Client: The target is a toxin from Enterobacterales, possibly just one domain of it: MYKLSGKAVEDFRGIYDYTLGKFGEEQADRYTDSLGIFLDTLSQMPEIGQDYDAIPEVKKIAFRFHTVYYVIRVDDILIARILHQLMEPRRHW

The starting binder is a nanobody: QVQLVETGGGLVQPGGSLRLSCTASGFTYGFDLGTWYRQAPGKQRELVAVITSDGSRTNYTDSVRGRFTISRDNTKNMVYLQMNSLKPEDTAVYYCNVDGGTSWGQGTQVTVSS

The predicted pose of the binder on its target:
């Protein structure tokens, strides 16, 4: 239903590692489990995201303190990046 | 632990309307998608409608588009589903979720029958 790009895999891992170091294992597990469920729900109704003006065909949607950037494909969605909302997206693509 | 309570179901005739309410308690940090699912007997639970955490965007499965409207009130931790022009195929138990899909309430039965 959804797939992570190589950079999105790193983004996901970084979210876990940051949360683990700051708030502990229970919070890291909860946040990333919820993010996984969110991505699965998004893959079922992917048009709910808004267009990301800077890159054609990319959509964005907020999840808590992060923005998920993704592309809709024929059989799935590709999660391109998962960036903290205070980060400049062009700098990190 | 989050607790979800769905209300507003009932028996209605085809063409009728119902408004479902979802109340979340015990866990109110809900910047996640608001969702409604439904499950008819012998079928898998299916996603019906979604609303973004700030309420600005919505989407629906094709079978309900134009008839159902999802909305939310984040000050009350509530999500709603206004169901108009109900059809027999809408008969199901309806479930809400506002925090990642890890907990489910008992749901509310909607029955559309003449």
């Amino acid at each position: 239903m959804y797939k992570l790009s190589g950079k999105a895999v790193e983004d996901f891992r970084g979210i876990y590692d940051y949360t683990l170091g700051k708030f502990g294992e229970e919070q890291a597990d909860r946040y990333t489990d919820s993010l996984g469920i969110f991505l699965d729900t998004l893959s079922q109704m992917p048009e709910i995201g808004q267009d990301y003006d800077a890159i054609p065909e990319v959509k964005k949607i907020a999840f808590r303190f992060h923005t998920v950037y993704y592309v809709i494909r024929v059989d799935d969605i590709l999660i391109a990046r998962i960036l903290h909302q205070l980060m400049e997206p062009r700098r990190h693509w | 632990q989050v607790q979800l309570v769905e209300t507003g179901g009932g028996l209605v005739q085809p063409g009728g309307s119902l408004r479902l309410s979802c109340t979340a308690s015990g866990f109110t940090y809900g910047f996640d998608l608001g969702t409604w699912y439904r499950q008819a007997p012998g079928k898998q639970r299916e996603l019906v409608a979604v609303i973004t955490s700030d309420g600005s965007r919505t989407n629906y499965t094709d079978s309900v588009r134009g008839r159902f409207t999802i909305s939310r009130d984040n000050t009350k931790n509530m999500v709603y589903l206004q169901m108009n022009s109900l059809k027999p195929e809408d008969t199901a138990v309806y479930y809400c979720n506002v925090d990642g899909g890890t907990s489910w309430g008992q749901g509310t039965q909607v029955t559309v029958s003449s």

How does it sit?

Consultant: These structures and outcomes all come from computation, and none has been measured. Numbering is sequential along each chain, with no antibody scheme. In the binder's CDR1, Y29 lies against target F65, D32 forms a salt bridge with target R64, and L33 touches target F38 and T41. Framework L47 meets target Q44 and M45. In CDR2, V50, T52 and N59 cover target M45 and I48, while R57 lies along target I48, G49 and Q50, hydrogen-bonding to the backbone of I48 and G49.

Client: Taking that as the template, what about R to Y at position 57 and D to W at position 99?

Consultant: The pair is predicted to destabilize the complex severely. Binder R57's backbone hydrogen bonds are at stake, whereas D99, in CDR3, only grazes target R64. No reliable pose emerges to show what the rings do.

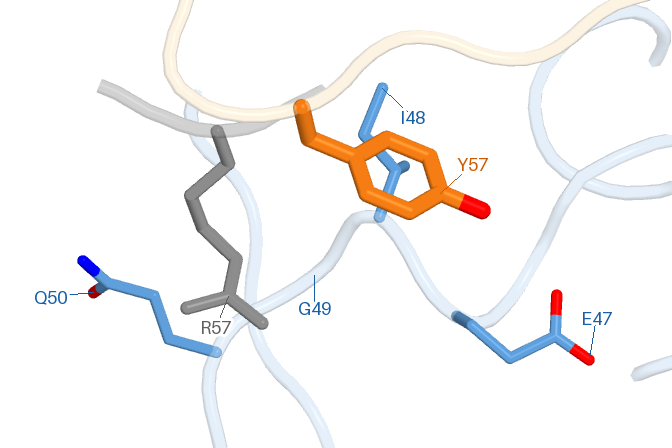
R to Y at position 57 near target E47 to Q50, with old side chains gray, new ones orange and target residues blue. Each close-up shows one of several predicted models, with close polar atoms joined by dashes; the text follows the consensus of the predictions, so the two can differ.

Client: And D to K at position 32 with R to W at position 57?

Consultant: The modelled interaction gets much weaker, with no dependable pose. Lysine could repel target R64, and tryptophan may not reproduce arginine's hydrogen bonds.

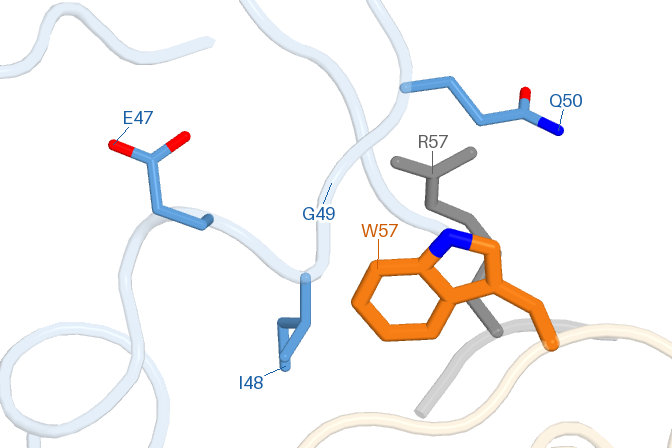
R to W at position 57 near target E47 to Q50.

Client: V to S at position 50 and N to P at position 59?

Consultant: This is computed to be highly unfavorable, and the pose is uncertain. Both original residues touch target M45. Serine offers less nonpolar surface, and proline may distort the binder's backbone.

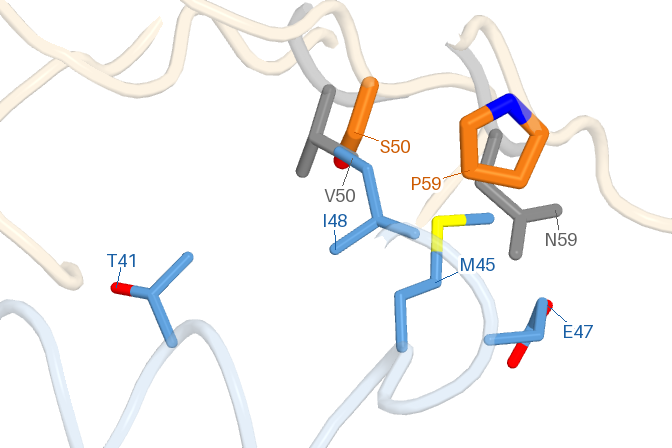
V to S at position 50 and N to P at position 59 near target M45 and I48.

Client: F to W at position 31 and L to G at position 33?

Consultant: They are predicted to destabilize the complex greatly, leaving its arrangement unclear. Binder F31 hardly reaches target R64, but glycine at 33 removes the side chain covering target F38 and T41, a plausible cost.

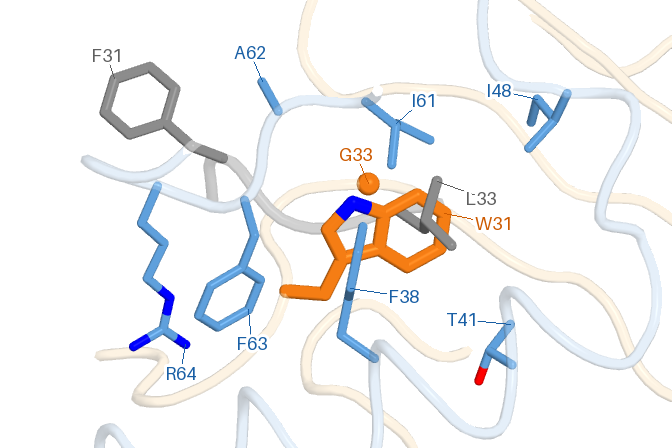
F to W at position 31 and L to G at position 33, laid onto the earlier pose, near target F38, T41 and R64.

Client: G to I at position 30 and R to K at position 57?

Consultant: The modelled interaction gets weaker. Binder position 30 makes no lasting contact either way. K57 still touches target I48 and hydrogen-bonds to G49, but loses arginine's other contacts. Either replacement could be responsible.

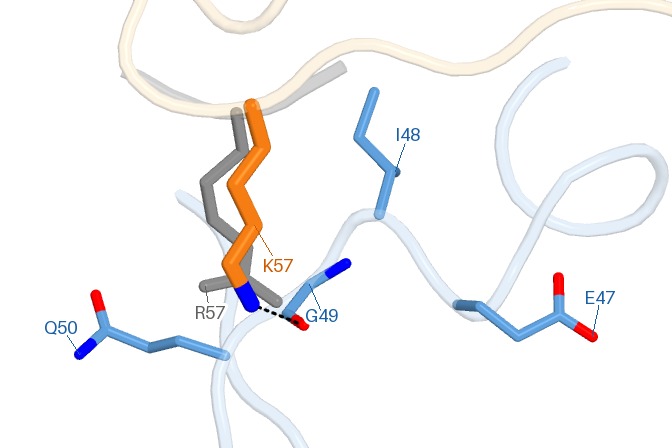
R to K at position 57 near target E47 to Q50.

Client: S to G at position 56 and G to D at position 101?

Consultant: This round is computed to be favorable, and it becomes the template. Binder position 56 stays off the interface. In CDR3, glycine only brushes target I37, whereas D101 forms a salt bridge with target R30, a possible source of the gain. Binder D32 trades its salt bridge for a hydrogen bond to target R64's backbone and contact with A62. Binder R57 loses its backbone hydrogen bonds.

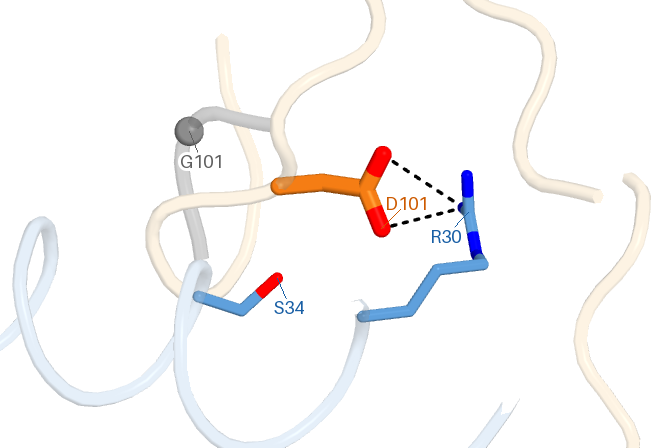
G to D at position 101 near target R30 and S34, with the old binder laid onto the new pose.

Client: L to I at position 33 and V to T at position 50?

Consultant: The modelled interaction gets far weaker, with no trustworthy pose. Isoleucine's earlier branching may fit target F38 poorly, and threonine brings a hydroxyl to where valine meets the nonpolar target M45 and I48.

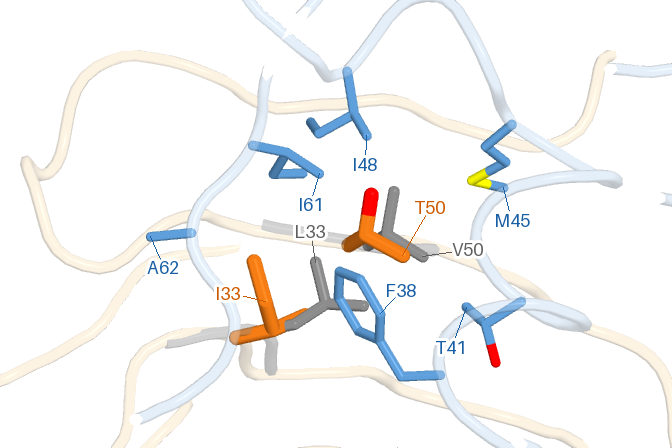
L to I at position 33 and V to T at position 50 near target F38, M45 and I48.

Client: Y to L at position 29 and R to L at position 57?

Consultant: These are predicted to destabilize the complex. Binder L29 loses tyrosine's contact with target F65, and L57 retains target I48 but not G49 or Q50. The leucines may lack the reach.

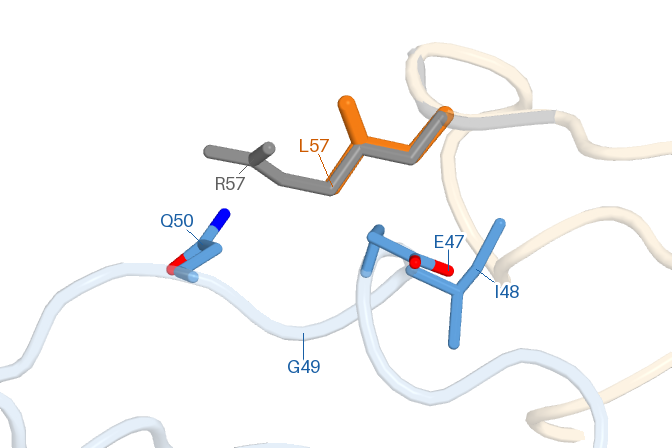
R to L at position 57 near target E47 to Q50.

Client: L to S at position 33 and T to I at position 52?

Consultant: That combination is computed to be very unfavorable. Binder I52 adds target I61 to its contact with I48, but S33 scarcely reaches target F38. Losing leucine's nonpolar cover may outweigh the addition.

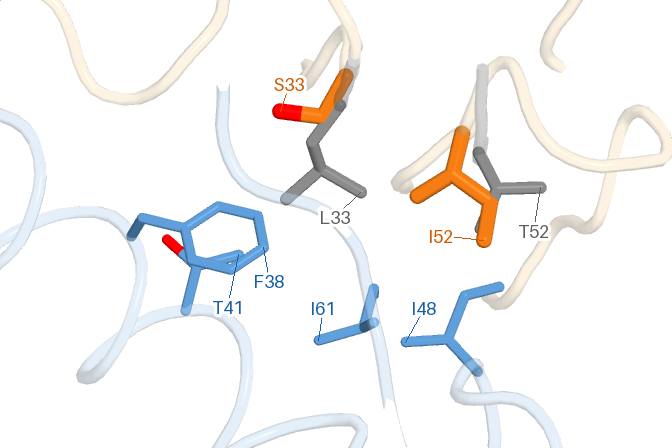
L to S at position 33 and T to I at position 52 near target F38, I48 and I61.

Client: L to F at position 33 and R to T at position 57?

Consultant: The modelled interaction weakens sharply. Binder F33 extends beyond target F38 to T41, I48 and I61, and D101 gains a salt bridge with target R64, while T57 keeps only target I48. The larger ring touches more, but it may fit less well.

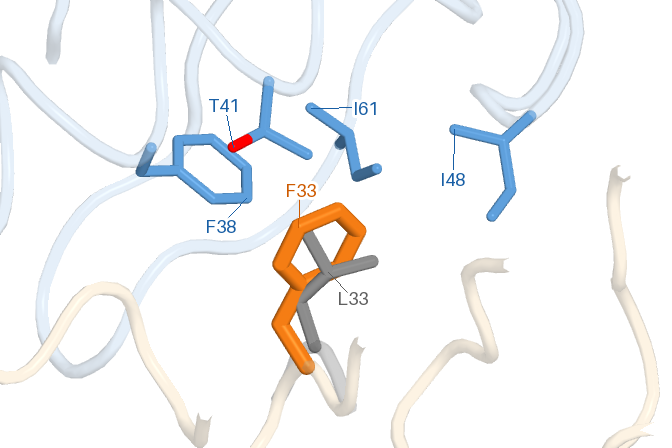
L to F at position 33 near target F38, T41, I48 and I61.

Client: D to N at position 32 and N to D at position 59?

Consultant: Together they are predicted to stabilize the complex, so both enter the template. Binder N32 hydrogen-bonds to the backbone of target A62 instead of R64, something its amide can do as a donor. Binder D59 keeps target M45 but loses its contact and hydrogen bond with E47. Binder Y29 now touches and hydrogen-bonds to target R64, and L33 regains target T41. This rearrangement may explain the gain.

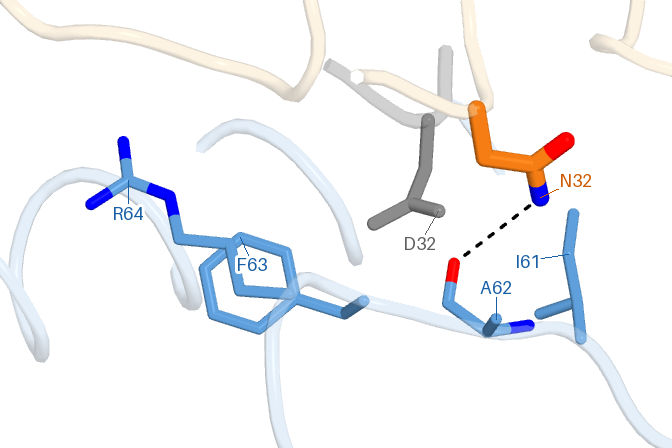
D to N at position 32 near target I61 to R64.

Client: R to K at position 57 and T to V at position 102?

Consultant: The modelled interaction gets stronger, and both are carried forward. Binder K57 keeps only target I48, giving up G49 and Q50. In CDR3, V102 touches target D33 as threonine does and adds a hydrogen bond from its backbone to target S34, while S103 gains one to target R30. Better seating of CDR3 may be the reason, though neither replacement is tested alone.

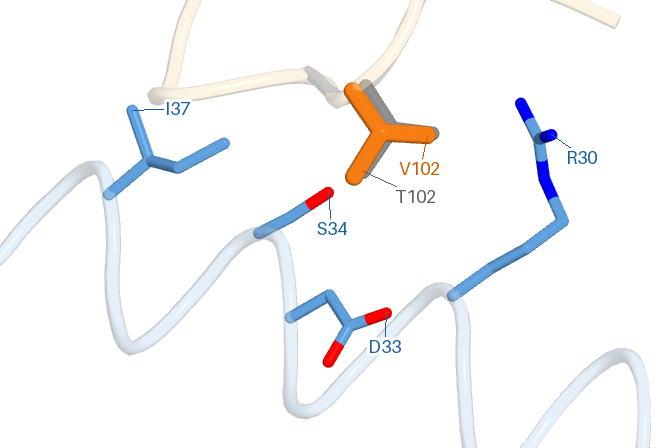
T to V at position 102 near target R30, D33 and S34.

Client: L to F at position 33 and G to S at position 100?

Consultant: This is computed to be strongly unfavorable. Binder F33 adds target I48, and S100 adds target I37 and F38 while keeping glycine's backbone hydrogen bond to S34. Other hydrogen bonds appear, but those of binder V102 and S103 vanish, suggesting that extra bulk unsettles CDR3.

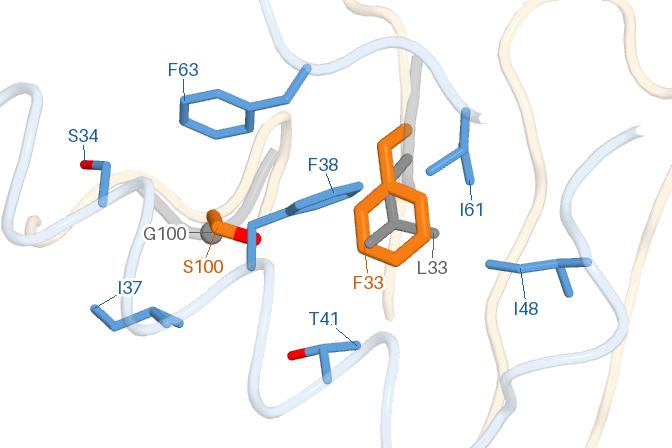
L to F at position 33 and G to S at position 100 near target S34, I37, F38 and I48.

Client: F to W at position 27 and N to I at position 32?

Consultant: They are predicted to destabilize the complex substantially. Binder W27 loses phenylalanine's faint contact with target R64. Binder I32 touches target A62, but its side chain cannot hydrogen-bond. The salt bridge from binder D101 to target R30 also goes, and K57 nears the like charge of target K59. Each may contribute.

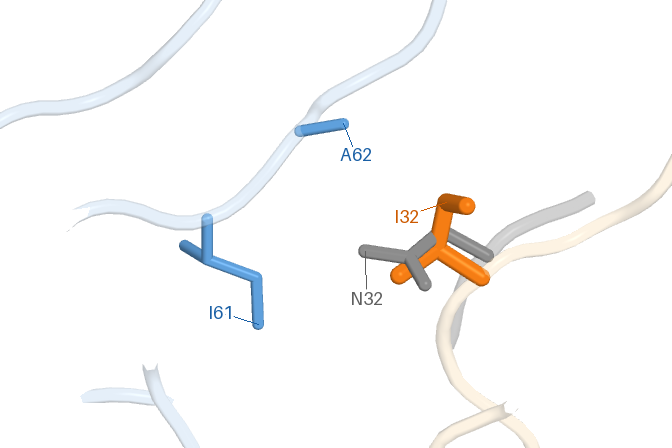
N to I at position 32 near target I61 and A62.

Client: V to I at position 50 and G to S at position 100?

Consultant: The modelled interaction gets weaker. Binder I50 meets the same target M45 and I48 as valine, S100 again touches target I37 and F38, and L33 loses target T41. Even small additions may crowd this surface.

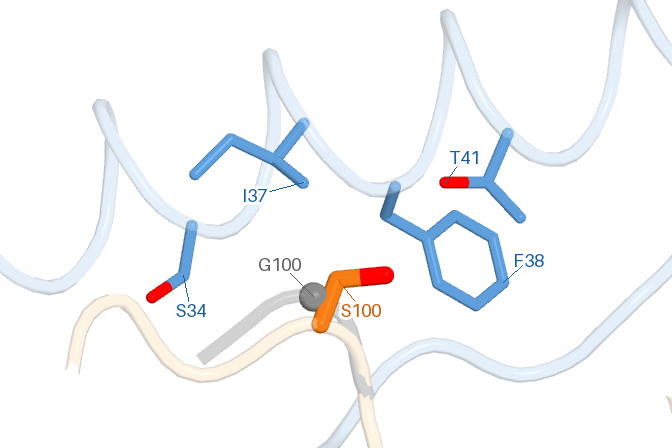
G to S at position 100 near target S34, I37, F38 and T41.

Client: G to I at position 100 and V to Y at position 102?

Consultant: The round is computed to be very unfavorable. The backbone of binder I100 hydrogen-bonds to target R64 instead of S34. Binder Y102 leaves target D33 to lie against S34, I37 and F38, and the hydrogen bonds at binder positions 102 and 103 disappear. The larger residues seem to displace the loop.

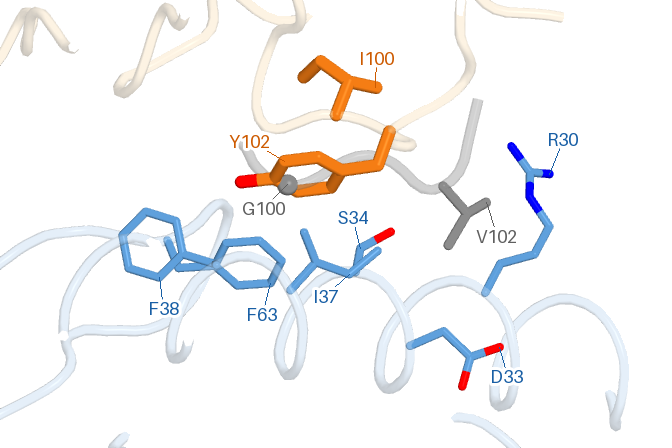
G to I at position 100 and V to Y at position 102 near target D33, S34, I37 and F38.

Client: G to D at position 55 and D to N at position 101?

Consultant: The modelled interaction is essentially unchanged, so the template stays. Binder position 55 only skims target Q50 either way. Neutral N101 loses the salt bridges to target R30 and R64, and the hydrogen bonds of binder V102 and S103 go too. The contacts don't explain why this costs so little.

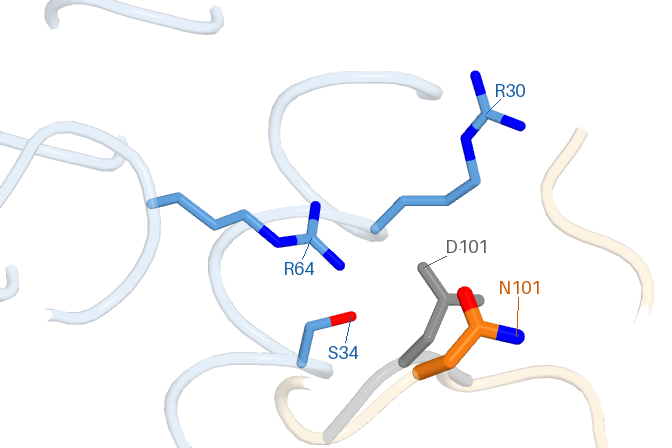
D to N at position 101 near target R30, S34 and R64.

Client: D to W at position 54 and G to M at position 100?

Consultant: These are predicted to destabilize the complex heavily. Binder W54 rests on target Q50, which aspartate only grazes. Binder M100 keeps the hydrogen bond to target S34 and reaches I37, F38 and T41. However, binder L33 loses target T41, and N32 and S103 lose their hydrogen bonds, again suggesting crowding.

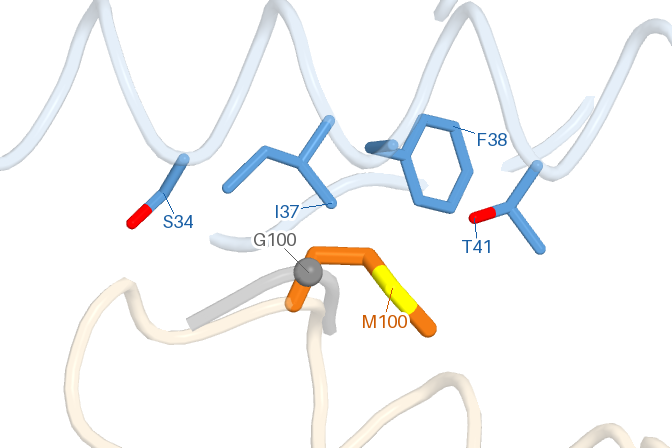
G to M at position 100 near target S34, I37, F38 and T41.

Client: Which design comes out best?

Consultant: The template carrying N32, G56, K57, D59, D101 and V102. Its interface is confidently modelled, and its predicted interaction is far stronger than the starting design's. Its sequence is: QVQLVETGGGLVQPGGSLRLSCTASGFTYGFNLGTWYRQAPGKQRELVAVITSDGGKTDYTDSVRGRFTISRDNTKNMVYLQMNSLKPEDTAVYYCNVDGDVSWGQGTQVTVSS

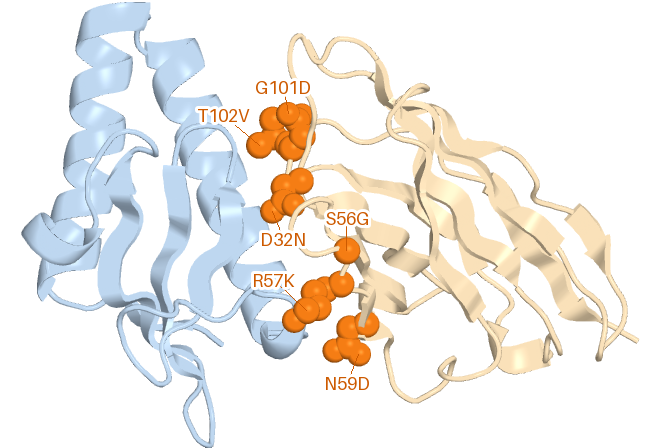
The final complex, with the target pale blue, the binder pale orange and side chains that differ from the start as orange spheres.

Client: What does this target want from a binder?

Consultant: The predictions favor close-fitting, moderately sized side chains on its nonpolar patch, although paired replacements make individual preferences tentative. That means binder L33 on target F38 and T41, and V50 on target M45 and I48, supported by L47, T52 and D59, with Y37 hydrogen-bonding to target T41. Every round altering binder position 33 or 50 is computed to be unfavorable.

Around that patch, the predictions favor a hydrogen-bonding side chain such as binder N32 by target A62, and a long, basic one at 57 over target I48. In CDR3, they favor G100 and V102 against the helix bearing target D33 and S34, with S103 reaching target R30. Binder D101 pairs with target R30 and R64, but its charge may be dispensable. They argue against adding a side chain at binder position 100, placing rings at 33, 57 or 102, or adding bulk simply to touch more of the target.